The target is an SRPBCC family protein from Hymenobacter. Its site combines an exposed β-strand edge with neighboring helices that offer nonpolar side chains.

Target sequence: MVYTNLVTALASFLRVVPIPLQQIFQAGRGIPAITGTSVVTPWNAVGQSRRVFFASGDSAREEITHYQEGRYFAYRVSEFTLGAKYVAKYAVGEWWRSEQAGQTTVRWRYTFVPKNVLVRPFLALFIRYRWLPYMRAAMARVQQAAAQQLPPANAPTR

Starting binder: MDYIYVIDLWMFYDADGEAFGFEITYPREPDPSKETREARERRVEREMREAMERALERRRRRR

The binder's first strand pairs with target residues 104–112, and its helix lies against the same sheet. The binder has 63 residues, so higher numbers always belong to the target. Each step makes replacements in the template, the best binder so far. All structures and binding effects are computed, not measured, and may be mistaken.

## Step 1: Two loop positions

What does E18F+R63K do to affinity?

Prediction: It lowers it greatly. Neither binder Glu18 nor Arg63 has a steady target contact, and the variant has no reliable pose, so contacts cannot explain the drop. The template stays.

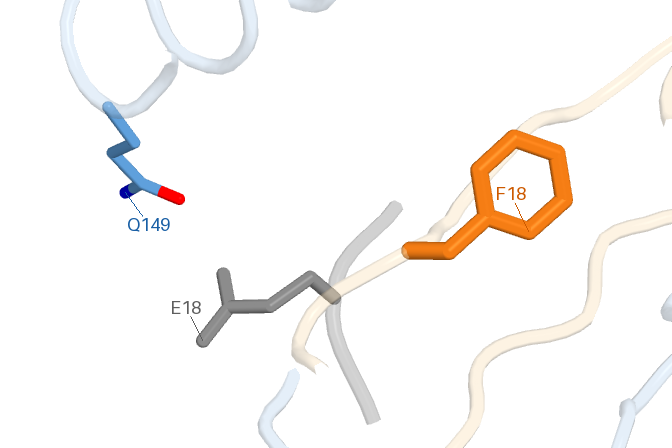
E18F near target Gln149, with the designs superimposed; close-ups show old side chains gray, new ones orange and target residues blue. These views use one predicted model apiece and draw its polar contacts as dashes; some don't hold up in repeat predictions, and the text doesn't count them.

## Step 2: Second strand and loop

Does F22Y+E29M bind less or more avidly than the template?

Prediction: About equally. Binder residue 22 trades packing on target Met139 for Gln143, while Met29 loses the glutamate's salt bridge to Arg109. That bridge seems dispensable. The template stays.

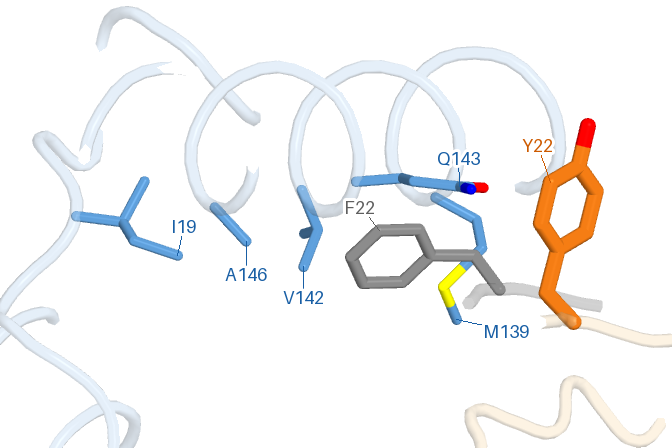
F22Y with target Met139, Val142 and Gln143.

## Step 3: Helix charges

Does E47Q+R62Q hurt binding?

Prediction: No, it is essentially neutral. Binder Gln47 hydrogen-bonds to target Arg107 in place of a salt bridge, suggesting that a neutral polar partner suffices. Position 62 has no steady contact either way. Neither replacement is kept.

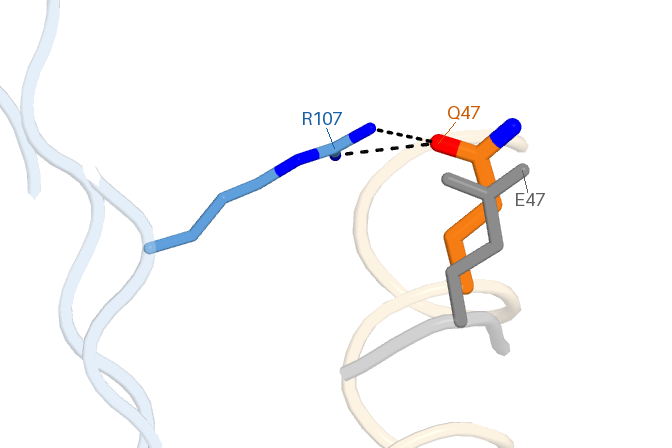
E47Q with target Arg107.

## Step 4: Two acids

Is the target bound less tightly after D8V+E29T?

Prediction: Yes, less tightly. Binder Val8 still touches target Arg107 and Arg109 but cannot form aspartate's salt bridges. Thr29 also loses its bridge, though binder Asp31 gains one to Arg109. Since step 2 tolerates losing Glu29, Asp8 is the likelier loss. The template stays.

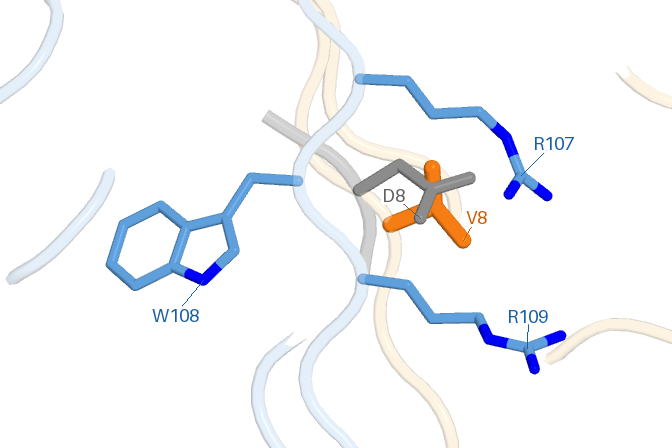
D8V with target Arg107, Trp108 and Arg109.

## Step 5: First-strand aromatics

What does W10Y+Y13F do to affinity?

Prediction: It leaves it about the same. Binder Tyr10 gives up tryptophan's packing on target Thr105 but adds a hydrogen bond to Arg107. Phe13 preserves the contacts with Thr104 and Val106, so the hydroxyl there appears unnecessary. The template stays.

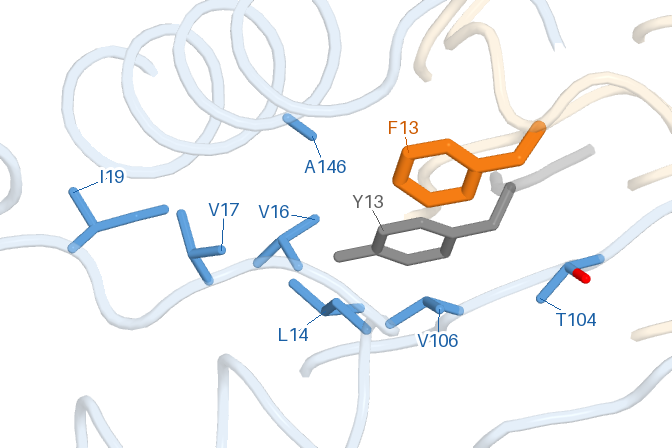
Y13F with target Leu14, Thr104 and Val106.

## Step 6: Loop and second strand

How does E18R+F22M change affinity?

Prediction: It raises it. Binder Arg18 packs against target Leu150, where glutamate had no steady contact. Flexible Met22 lies against Arg136 rather than Met139, and binder Leu9 also reaches Arg136. Added packing on the target's helix and tail may explain the gain, though neither replacement is tested alone. This becomes the template.

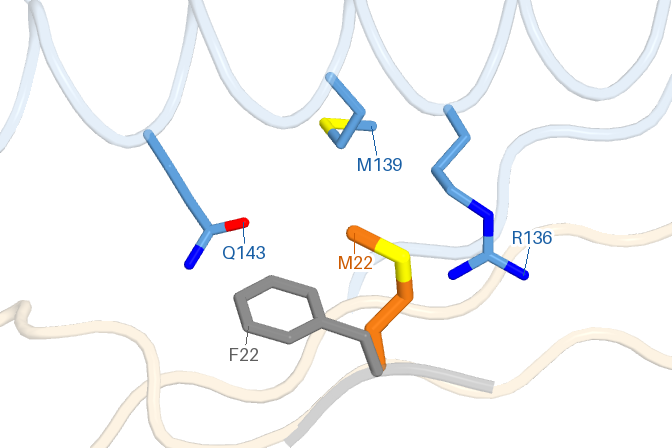
F22M with target Arg136, Met139 and Gln143, the designs superimposed.

## Step 7: Second strand and helix

Is binding more or less avid with I24L+L56Q?

Prediction: Much the same. Binder Leu24 keeps target Leu132 but loses Arg136, while Gln56 swaps packing on Gln103 for a hydrogen bond. These exchanges may be minor or may cancel. The template stays.

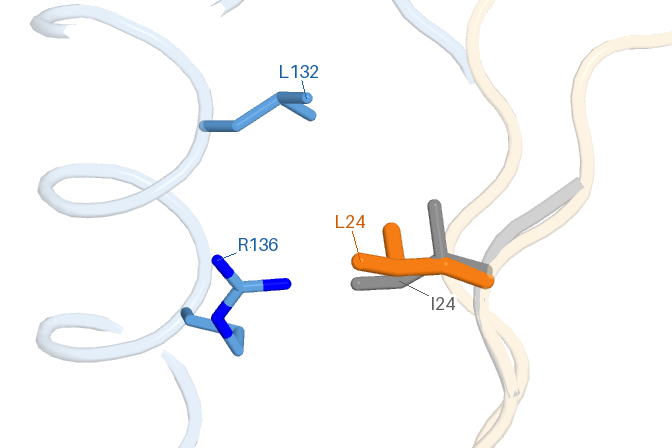
I24L with target Leu132 and Arg136.

## Step 8: Strand end and helix end

Does binding suffer with Y13D+R59Y?

Prediction: Yes, severely, and no dependable pose emerges. Binder Tyr13 packs on target Thr104 and Val106, whereas Arg59 only grazes Gln103. Replacing a packed ring with a small charged group that favors strands poorly is the likelier cause, though Tyr59 may contribute. The template stays.

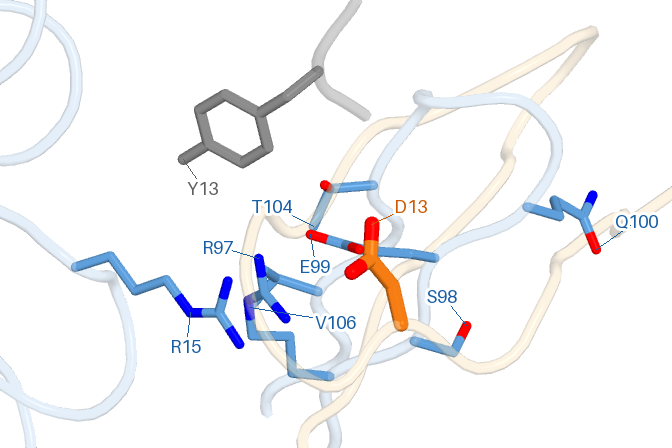
Y13D with target Thr104 and Val106, the designs superimposed.

## Step 9: Near the termini

Does Y3Q+R59K loosen binding?

Prediction: No, it is about equally tight. Binder Gln3 rests against target Arg120 as tyrosine does, and Lys59 loses only a marginal contact with Gln103. A ring seems optional at position 3. Neither replacement is kept.

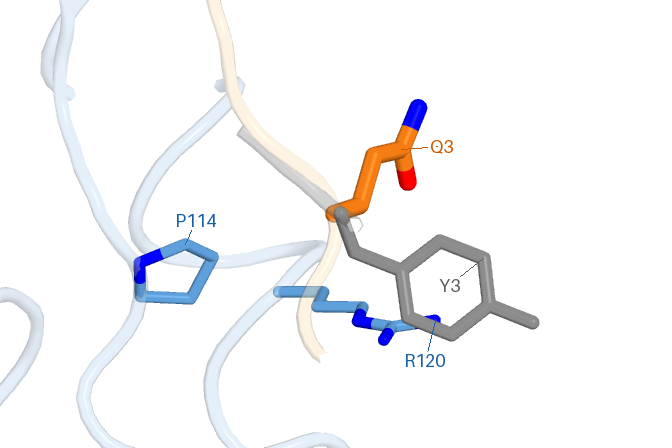
Y3Q with target Pro114 and Arg120.

## Step 10: Two added rings

What happens to affinity with L9F+M52Y?

Prediction: Little changes. Binder Phe9 keeps its backbone pairing and adds packing on target Trp108, Trp131 and Leu132, while losing Arg136. Tyr52 hydrogen-bonds to Gln103 and the Gln100 backbone, but some packing elsewhere disappears. Both rings appear to fit without net benefit. The template stays.

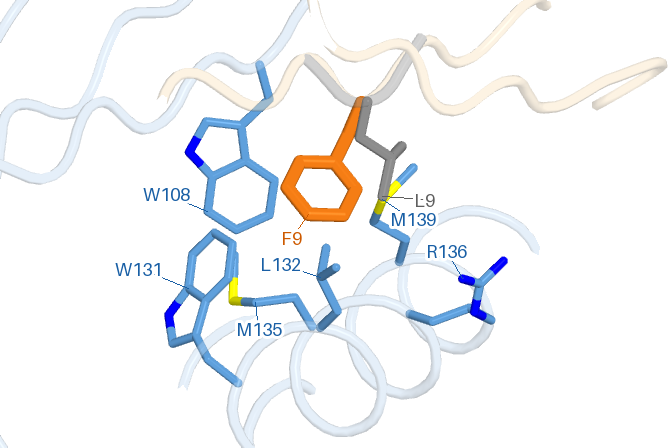
L9F with target Trp108, Trp131, Leu132 and Met135.

## Step 11: Two nonpolar positions

What does I7L+M48Y do to affinity?

Prediction: It lowers it. Binder Leu7 packs on target Leu132 and Met135 instead of Ile127, and Tyr48 loses methionine's contacts with Trp96 and Arg97. The pose shifts, and binder Tyr5 loses its backbone bond to Phe112. Losing isoleucine's strand-favoring β-branch or adding a rigid ring could be responsible. The template stays.

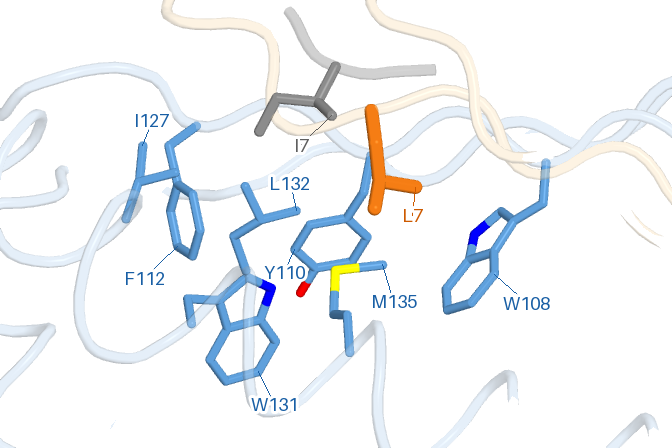
I7L with target Ile127, Leu132 and Met135.

## Step 12: Strand end and loop

Does Y13F+E29Q bind less or more avidly?

Prediction: About equally. Binder Phe13 again keeps target Thr104 and Val106, and Gln29 gives up the Arg109 salt bridge. This supports the view that neither the hydroxyl nor that charge is needed. The template stays.

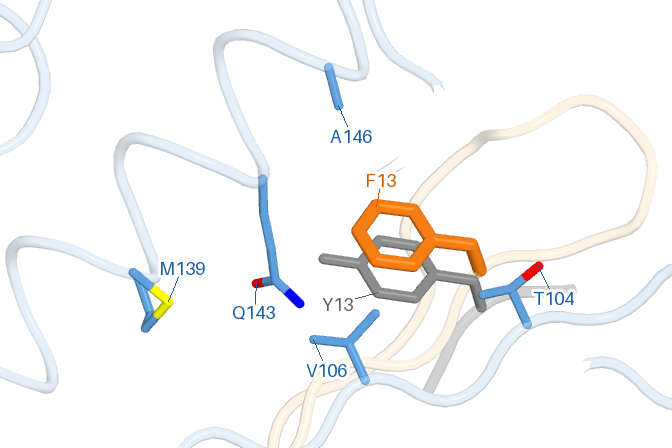
Y13F with target Thr104, Val106 and Gln143.

## Step 13: Both ends of the first strand

Does Y5D+A15G hurt binding?

Prediction: No, it is roughly neutral. Binder Asp5 retains the backbone bond to target Phe112 and touches Ile127, but loses Pro114, Arg120, Leu123 and Ala124. Position 15 skims Gly102 and Gln103 either way. The contacts do not explain why so much lost packing costs so little. The template stays.

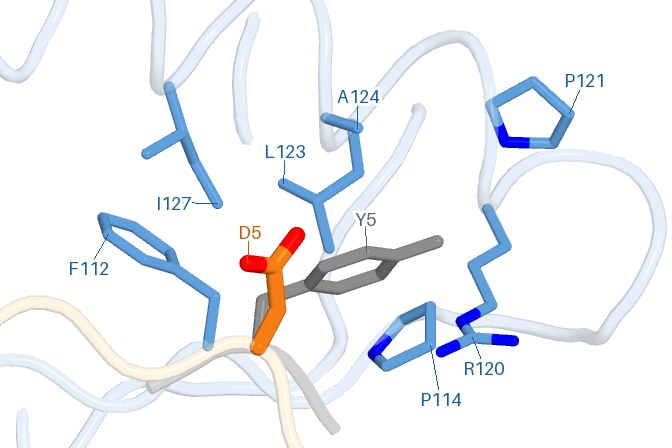
Y5D with target Phe112, Arg120, Leu123 and Ile127.

## Step 14: Adjacent helix positions

Is the target held less tightly after M48A+R49E?

Prediction: No, about as tightly. Binder Ala48 loses most of methionine's packing across the target sheet, including Trp96 and Arg107, while Glu49 settles against Gln100. New contacts from binder Met11 and Met22 may compensate. The template stays.

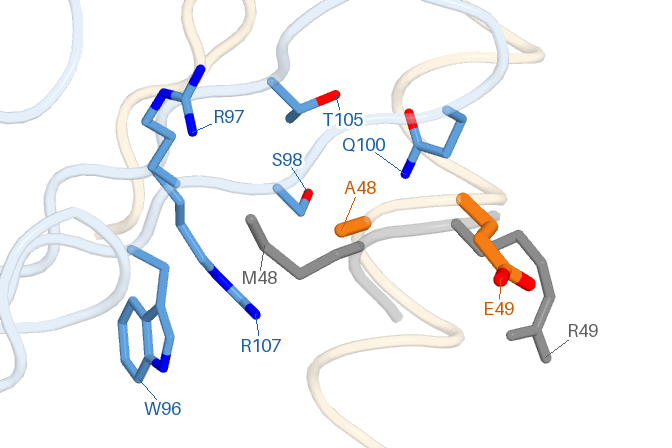
M48A+R49E with target Trp96, Gln100, Thr105 and Arg107.

## Step 15: Two helix methionines

What does M48A+M52F do to affinity?

Prediction: Nothing meaningful. Binder Ala48 again makes only glancing contact, and Phe52 keeps target Gln100 and Gln103 but loses Thr104. Tolerating alanine twice suggests that lost packing at 48 is not enough to explain step 11. The template stays.

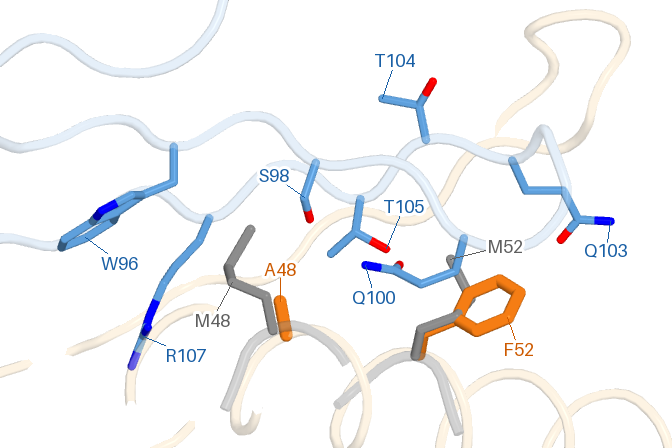
M48A+M52F with target Trp96, Gln100 and Gln103.

## Step 16: First strand and loop

How does W10Y+K34P change affinity?

Prediction: It raises it. Binder Tyr10 again trades packing on target Thr105 for a hydrogen bond to Arg107. Binder Ile7 and Met11 gain nonpolar contacts, while Leu9 and Tyr13 lose some. Position 34 has no steady target contact, but proline may stiffen its loop. Because W10Y is part of a neutral pair in step 5, it cannot take sole credit. This becomes the template.

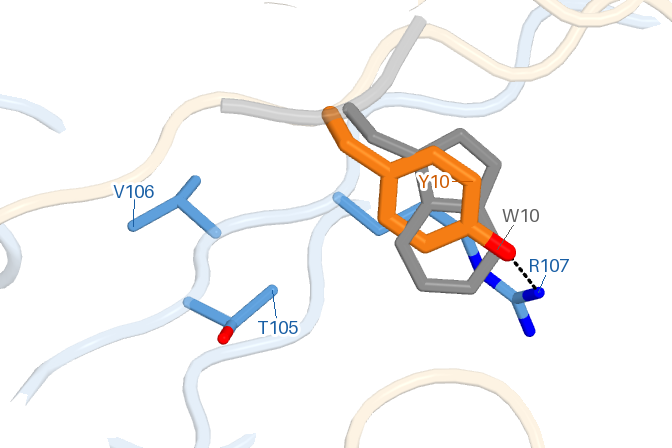
W10Y with target Thr105, Val106 and Arg107.

## Step 17: Loop and helix

Does G17A+R49I bind less or more avidly?

Prediction: Far less avidly, with no trustworthy pose. In the template, binder Gly17 brushes target Leu150 and Arg49 packs on Gln100. The loop may need backbone angles that favor glycine, or β-branched isoleucine may unsettle the helix; the pair cannot separate these. The template stays.

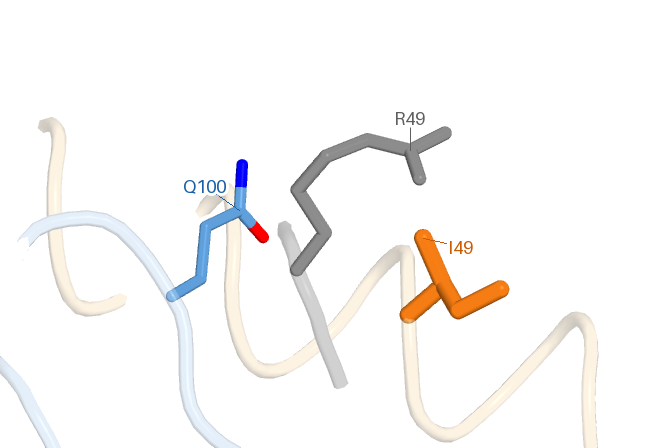
R49I with target Gln100.

## What the target wants

The best design comes from step 16. It carries E18R+F22M+W10Y+K34P, has a confidently modelled interface and is predicted to bind better than the start.

Final binder: MDYIYVIDLYMFYDADGRAFGMEITYPREPDPSPETREARERRVEREMREAMERALERRRRRR

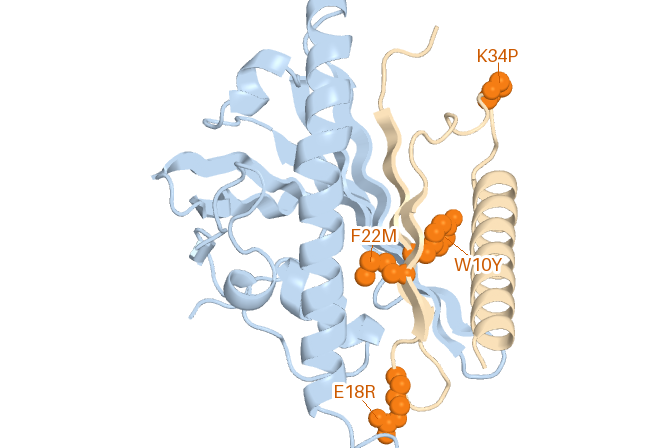
The final complex, with the target pale blue, the binder pale orange and side chains that differ from the start as orange spheres.

The predictions favor a strand whose binder positions 5, 7, 9, 11 and 13 pair with the target backbone from Phe112 to Thr104. Nonpolar Ile7, Leu9 and Met11 face a patch including target Ile127, Met135 and Met139, and position 13 accepts either tyrosine or phenylalanine. On the strand's other face, the models favor an acid at 8 for target Arg107 and Arg109, with Tyr10 offering Arg107 a hydrogen bond.

Beyond the strand, the favored pairs are Arg18 with Met22, long side chains reaching the target's tail and helix, and Pro34 with Tyr10. Binder positions 3, 5, 29, 47, 52 and 56 tolerate the replacements tried, and 48 accepts alanine.

The predictions argue against removing the Asp8 charge, putting an acid at 13, or using E18F+R63K, I7L+M48Y or G17A+R49I. Every replacement is tested with a partner, so advice about any single position remains an inference.